Engineer: The target is a bacterial DUF3168 domain-containing protein, with this sequence: MLNELRDSITSDLTTAGIKALGYIGEVITPPCALVVPSEPYLKRPDATERIPFRKVKANVDVLLLVPREGGEKAAAALIDDLIEDAYRALNQNHDIKAASRPGVVTVSGSKYVGSVLSIEALAEEP

The starting nanobody, numbered sequentially along its chain, is: QVQLVESGGGLVQAGGSLRLSCAASRRGYIIKLMAWFRQAPGKEREFVAKIRWDSGSTTYGDSVKGRFTISRDKGKNTVYLQMDSLKPEDTAVYYCAARVVYEVRGRGSTEIYWGQGTQVTVSS

Modelled complex:
């Protein structure tokens, strides 16, 4: 269930030509997207929501990364284009809630310029 | 690997014009975006202009709007920067950048490449 959600997101990114990586044990080669669990990873729908019986909400983040080559402001100008392409690639099959302001992020001790696309999905209750 | 080759830089008097070119190699990839940046000594690299390859949609930095024009020739995989009404403040090394997509082991992969830079000097 959750693996299938992350795999679907990964597949849509890859089809659009965006290198997609899991969140554990992979070598980071920007520009790329990390497909990571968000907080909270699973959540019960609110009592006021009209969601199908035995469904839960799952949250997955897509962390887009570009190299800092040429400076952080140059990287920020370049990541906008990647954000738009990733949005178009994911919006066909996924519910994108937000894109974060680009900024410096640290991943595995290295610094990049990054932005997070927040995805929410309905998933089958375990 | 994509190679970006810039040309057209040089010395010009204030008020003059220059046209920069940046040619991308013709190998199995799709260009998504090409852009121009510039860097004066002791300053951060500054965004100048960008063009989305498919649509031709352009965006300019505030300091060059109305004076600079970015364009592309898709057949030559080449981006141009027409620089008019040049000012001494435009003196910088101008860099071409490209974002491309190519297939690696059956998966799409996006990459960003930079050119070597070309010097533009605008004298008073």
């Amino acid at each position: 269930m959750l693996n299938e959600l992350r795999d679907s997101i990964t597949s849509d990114l890859t089809t659009a030509g965006i290198k997609a990586l899991g969140y554990i044990g992979e070598v980071i080669t920007p520009p790329c997207a990390l497909v990571v669990p968000s907080e909270p990873y699973l959540k019960r729908p609110d009592a006021t929501e009209r969601i199908p019986f035995r469904k839960v909400k799952a949250n997955v983040d897509v962390l887009l990364l570009v190299p800092r080559e040429g400076g952080e402001k140059a990287a920020a100008a370049l990541i906008d284009d990647l954000i738009e392409d990733a949005y178009r690639a994911l919006n066909q099959n996924h519910d994108i809630k937000a894109a974060s302001r680009p900024g410096v992020v640290t991943v595995s001790g290295s610094k990049y310029v990054g932005s997070v696309l927040s995805i929410e999905a309905l998933a089958e209750e375990p | 690997q994509v190679q970006l080759v810039e040309s057209g830089g040089g010395l010009v008097q204030a008020g003059g014009s220059l046209r920069l070119s940046c040619a991308a190699s013709r190998r199995g990839y799709i260009i998504k975006l090409m852009a121009w940046f510039r860097q004066a000594p002791g300053k951060e690299r500054e965004f100048v202009a960008k063009i989305r390859w498919d649509s031709g949609s352009t965006t300019y930095g505030d300091s060059v709007k109305g004076r600079f024009t970015i364009s592309r020739d898709k057949g030559k995989n080449t981006v141009y920067l027409q620089m008019d009404s040049l000012k001494p403040e435009d003196t910088a090394v101008y860099y071409c950048a490209a974002r491309v997509v190519y297939e690696v082991r059956g998966r799409g992969s996006t990459e960003i490449y930079w050119g070597q830079g070309t010097q533009v000097t605008v004298s008073s």

Analyst: All structures and outcomes here are computed, not measured, and come from scoring the interface of each predicted complex.

Engineer: The first candidate has E103W, in the binder's CDR3. How does it fare?

Analyst: It is about level with the start by the score, so the start stays the best design so far. Glu103 has no steady contact with the target, while tryptophan lies against target Thr15, Ala16 and Gly17. The added contact brings no clear gain.

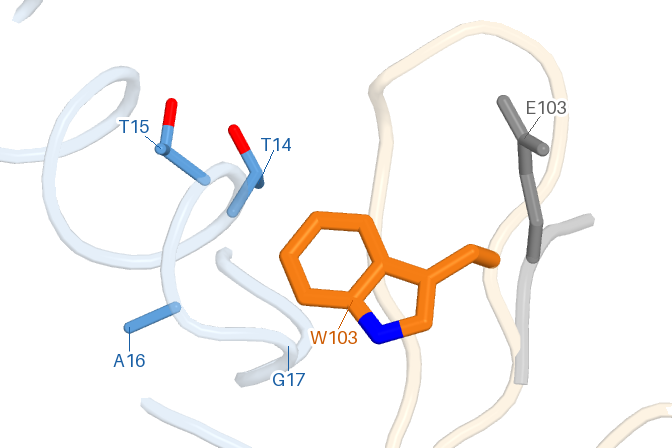
E103W near target Thr14, Thr15, Ala16 and Gly17, with the old side chain gray, the new one orange and target residues blue. Here and below, any dashes link polar atoms that lie close in one sampled model; the text goes by what most predictions agree on, which may be fewer bonds.

Engineer: What about E103W together with G108P, also in CDR3?

Analyst: This pair is superior by the score and becomes the best design so far. Gly108 only grazes the target, whereas proline packs against target Thr14 and Gly17. Trp103 just brushes Thr14. Binder Thr110 loses its backbone hydrogen bond to Gly17, and binder Glu111 its salt bridge to target Lys19. Since E103W alone changes little, proline probably makes the difference, perhaps by stiffening the loop, though it may need the tryptophan alongside.

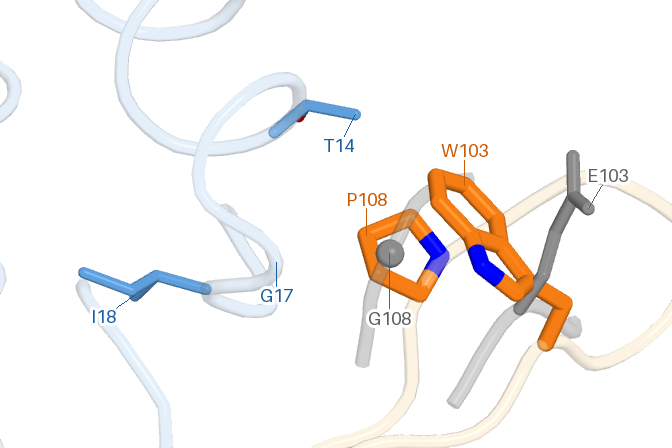
G108P and E103W beside target Thr14, Gly17 and Ile18.

Engineer: From that design, what does P108R do?

Analyst: By the score it is far inferior. Pro108 rests on target Thr14 and Gly17, but with arginine no reliable binding pose is predicted. A long, charged side chain may fit this spot poorly, and the loop loses proline's restraint.

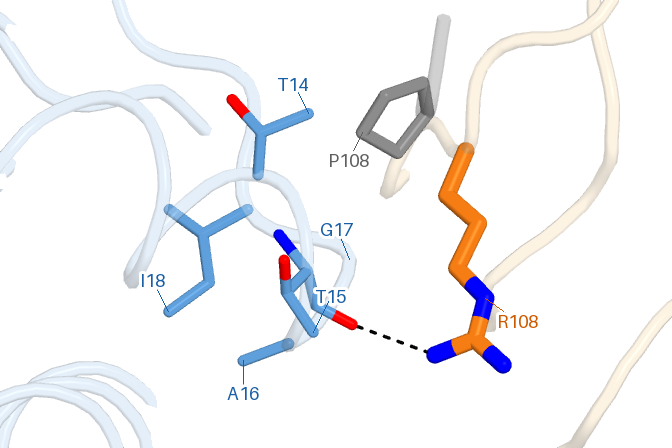
P108R with target residues Thr14 through Ile18.

Engineer: How about K50Y in CDR2 with V101A in CDR3?

Analyst: That candidate is much inferior by the score. Binder Lys50 packs against target Asp81 and forms a salt bridge with it, and binder Val101 sits on target Gly17. The mutations remove a charge and shrink a nonpolar side chain, and the predicted placement becomes uncertain. This pair cannot show which matters more.

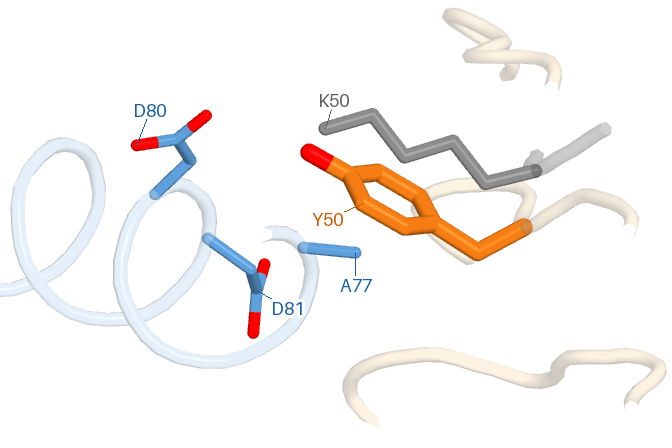
K50Y near target Ala77, Asp80 and Asp81.

Engineer: And R52E, in CDR2?

Analyst: It is inferior by the score, by a wide margin. Binder Arg52 forms salt bridges with Asp81 and Asp85 on a target helix, despite the like charge of target Arg88 nearby. Glutamate yields no dependable pose. Repulsion from the aspartates probably outweighs any attraction to Arg88.

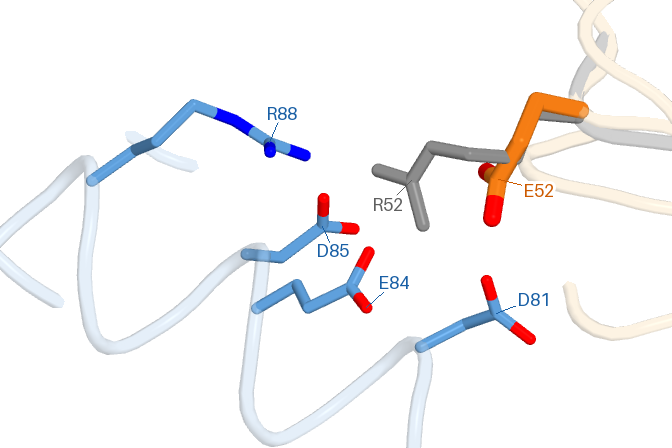
R52E, overlaid on the earlier design's pose, with target Asp81, Glu84, Asp85 and Arg88.

Engineer: What happens with R99Y, in CDR3?

Analyst: The result is far inferior by the score. Binder Arg99 packs on target Leu82 and pairs with Asp85, while tyrosine contacts target Pro31 instead. Binder Thr110 also loses contact with Pro31, and binder Trp114 with target Ala74. An uncharged ring apparently cannot replace arginine beside this acidic helix.

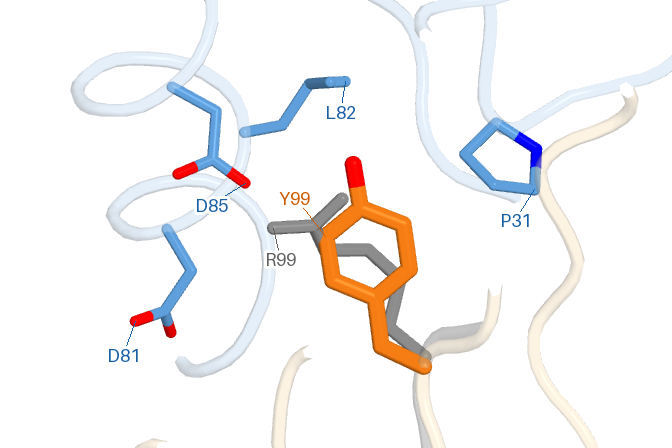
R99Y among target Pro31, Asp81, Leu82 and Asp85.

Engineer: Next is T110Q, again in CDR3.

Analyst: It is superior by the score, and joins E103W and G108P in the best design so far. Thr110 packs on target Pro31. Glutamine keeps that contact and adds a hydrogen bond to the backbone of target Gly17. Its longer, polar side chain seems well suited to reaching a loop where glycine leaves the backbone accessible.

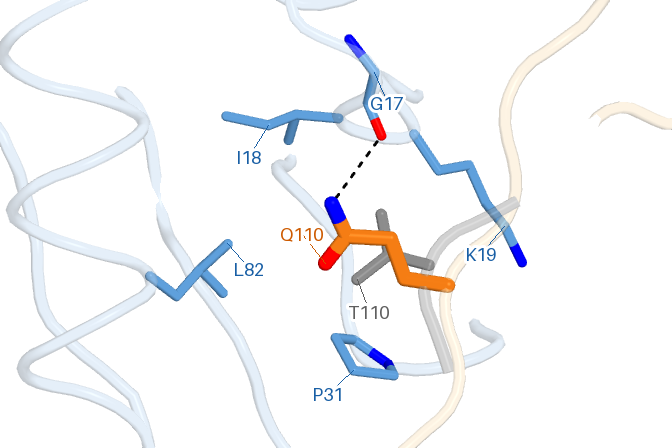
T110Q with target Gly17, Ile18, Lys19, Pro31 and Leu82.

Engineer: How does P108L do on that background?

Analyst: It comes out much inferior by the score. Pro108 now nestles against target Thr14, Gly17 and Ile18, and leucine leaves the pose uncertain. Since both leucine and arginine fare badly, charge alone is an unlikely explanation. The position probably favors proline's compact shape or its constrained backbone.

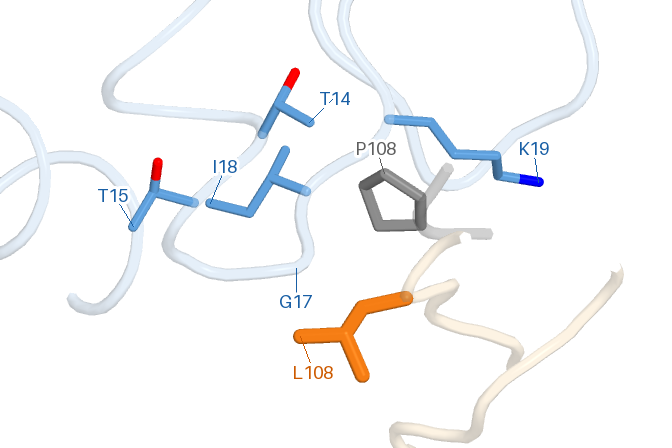
P108L beside target Thr14, Thr15, Gly17, Ile18 and Lys19.

Engineer: What about I30T, in CDR1?

Analyst: By the score this candidate is superior, so Thr30 is carried into the best design so far. Neither isoleucine nor the smaller, more polar threonine touches the target consistently, so the contacts don't explain the gain.

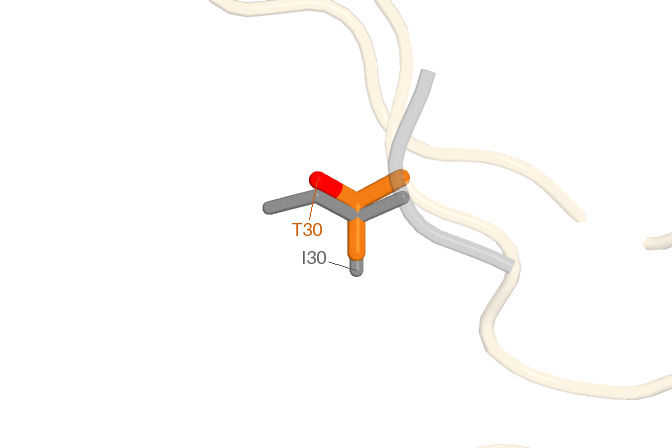
I30T, with no target residue close enough to be drawn.

Engineer: Then V101W with Q110F, both in CDR3?

Analyst: Together they are far inferior by the score. Binder Val101 packs on target Gly17, while Gln110 hydrogen-bonds to that residue's backbone and touches Pro31. With the aromatic pair, no trustworthy pose emerges. Phenylalanine's side chain cannot make that hydrogen bond, and the rings may crowd the loop, but neither mutation is isolated.

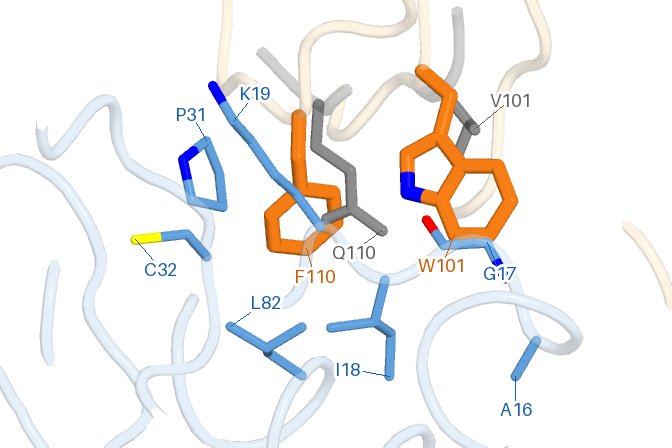
Q110F and V101W, overlaid on the earlier design's pose, near target Gly17, Ile18, Lys19 and Pro31.

Engineer: What does W103N give?

Analyst: A design that is much inferior by the score. In the best design so far, Trp103 lies against target Gly17, whereas asparagine makes no lasting contact. Binder Pro108 also loses target Ile18, although binder Glu111 regains its salt bridge with Lys19. Tryptophan makes little difference in the starting design, so its value probably depends on the later changes, perhaps through supporting the proline-containing loop.

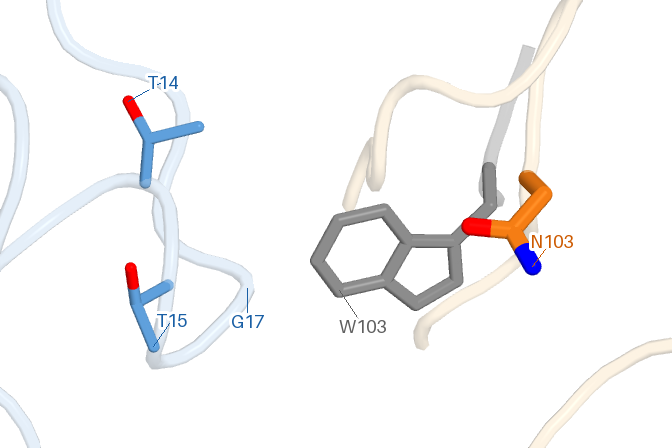
W103N near target Thr14, Thr15 and Gly17.

Engineer: And K50Y on its own?

Analyst: By the score it is far inferior. Here binder Lys50 only skims target Ala77, Asp80 and Asp81, yet tyrosine leaves no convincing pose. So K50Y can do harm without V101A. Lysine's positive charge may help near these aspartates even without close contact, or the ring may be too bulky.

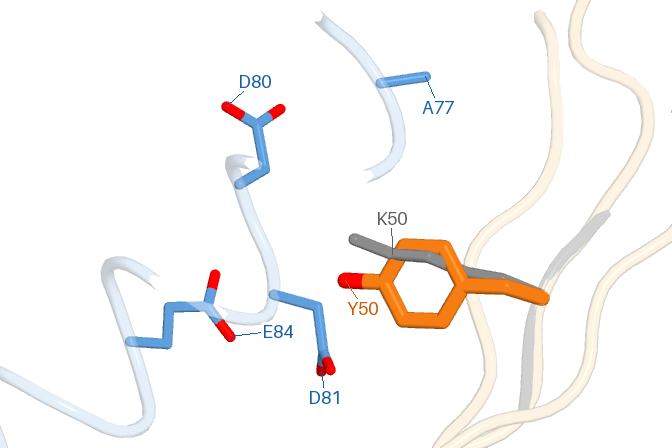
K50Y, overlaid on the earlier design's pose, with target Ala77, Asp80, Asp81 and Glu84.

Engineer: How does R99Y fare now that the binder has Gln110 and Thr30?

Analyst: Again it is much inferior by the score. Arg99's salt bridges to target Asp81 and Asp85 and its packing on Leu82 give way to tyrosine touching Pro31. Binder Lys32 picks up Asp85, and Gln110 trades its hydrogen bond to Gly17 for one to Pro31's backbone, also touching Ile18. Binder Glu44 loses target Lys73, and binder Ile112 loses target Val66. The new contacts seem not to make up for those lost.

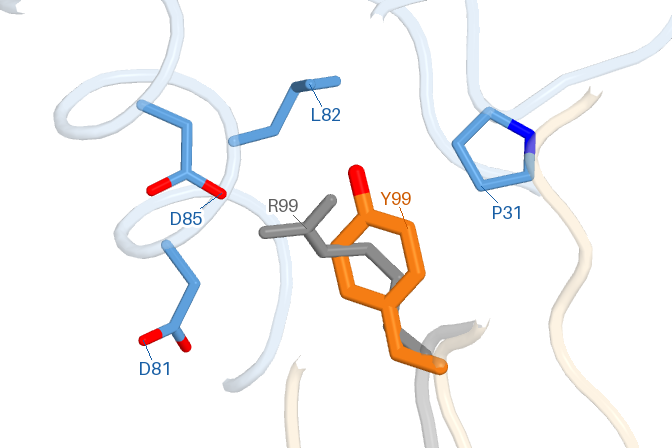
R99Y with target Pro31, Asp81, Leu82 and Asp85.

Engineer: What about K50H?

Analyst: It too is inferior by the score, and by a lot. Lysine's light contact with target Ala77, Asp80 and Asp81 gives way to an uncertain pose. Histidine, like tyrosine, has a ring and is mostly uncharged at neutral pH, which suggests this site prefers a flexible, positive side chain.

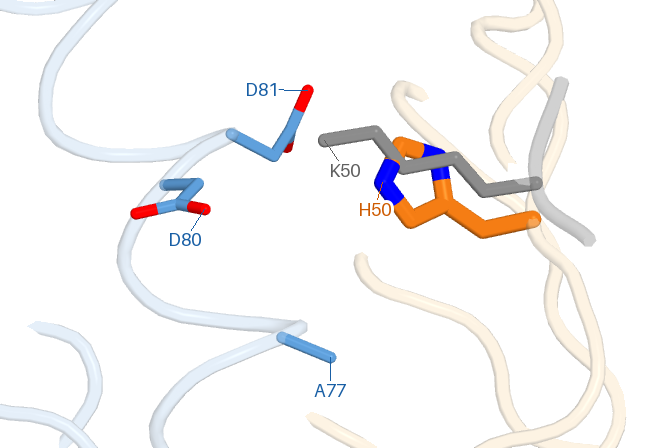
K50H beside target Ala77, Asp80 and Asp81.

Engineer: And R99K with S109R, both in CDR3?

Analyst: The pair is far inferior by the score. Arg99 engages target Asp81, Asp85 and Leu82, and binder Ser109 grazes target Lys19. After the mutations, the binder has no reliable placement. Lysine keeps the charge but lacks arginine's broad hydrogen-bonding tip, while Arg109 could be repelled by Lys19. Either or both might be responsible.

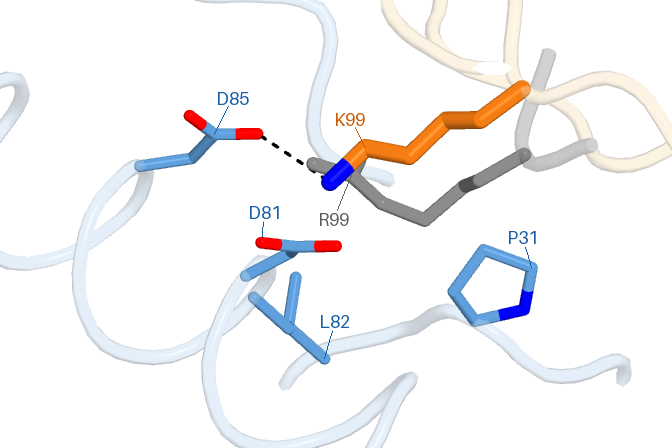
R99K near target Pro31, Asp81, Leu82 and Asp85.

Engineer: What happens with R99I and S109N?

Analyst: By the score, this candidate is much inferior. Isoleucine touches target Pro31 in place of arginine's salt bridges and Leu82 contact, while Asn109 grazes Lys19 as serine does. Binder Lys32 gains a salt bridge to Asp85, and Gln110 a backbone hydrogen bond with Lys19. However, binder Phe37 loses target Ala77, and Ile112 loses target Val66 and Leu78. The resemblance to R99Y points toward the missing arginine, though the mutations are not separated.

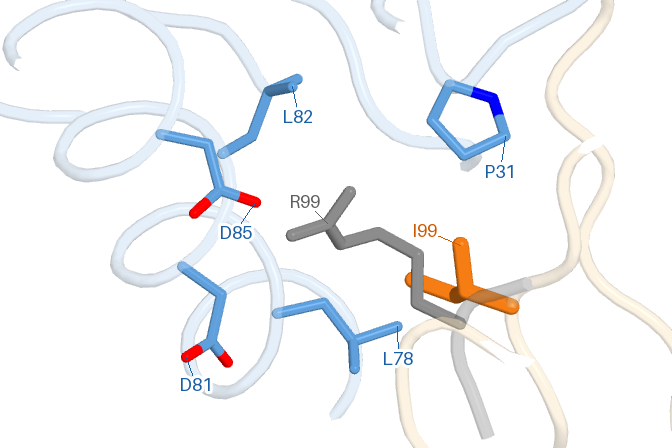
R99I among target Pro31, Leu78, Asp81, Leu82 and Asp85.

Engineer: Which design is best overall?

Analyst: The one with I30T, E103W, G108P and T110Q. It is far superior to the start by the score, and its interface is predicted with confidence. Its sequence is: QVQLVESGGGLVQAGGSLRLSCAASRRGYTIKLMAWFRQAPGKEREFVAKIRWDSGSTTYGDSVKGRFTISRDKGKNTVYLQMDSLKPEDTAVYYCAARVVYWVRGRPSQEIYWGQGTQVTVSS

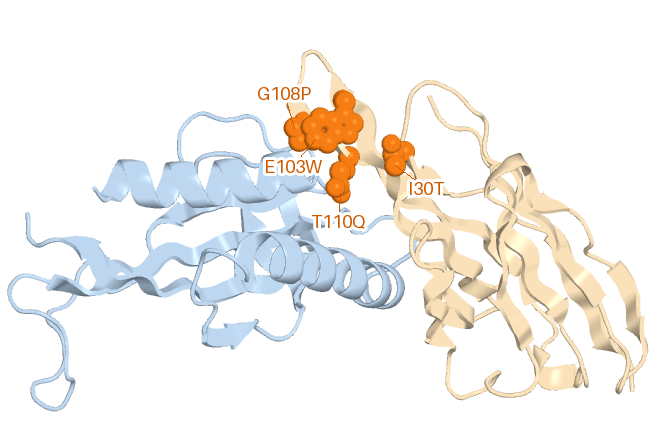
The whole final complex, with the target pale blue, the binder pale orange and side chains that differ from the start as orange spheres.

Engineer: So what does this target want from a binder?

Analyst: The predictions favor positive charge facing target Asp81 and Asp85, with arginines at binder positions 52 and 99 forming salt bridges and Lys50 nearby.

Around the target's Gly17 loop, they favor close packing from binder Val101, Trp103 and a compact, rigid Pro108, with Gln110 hydrogen-bonding to the backbone. Thr30 is preferred to isoleucine, for reasons the contacts leave open.

Nonpolar packing carries much of the remaining modelled interface. Binder Phe37, Phe47 and Trp114 cover target Ala74, Ala77 and Leu78 between them, and Ile112 meets Pro31, Val66 and Leu78. No candidate mutates these, so their best side chains remain unknown.

The predictions disfavor reversing the charge at 52, replacing Arg99, putting tyrosine or histidine at 50 and putting leucine or arginine at 108. They also argue against asparagine at 103 in the improved loop, and against bulky aromatics at 101 and 110 together.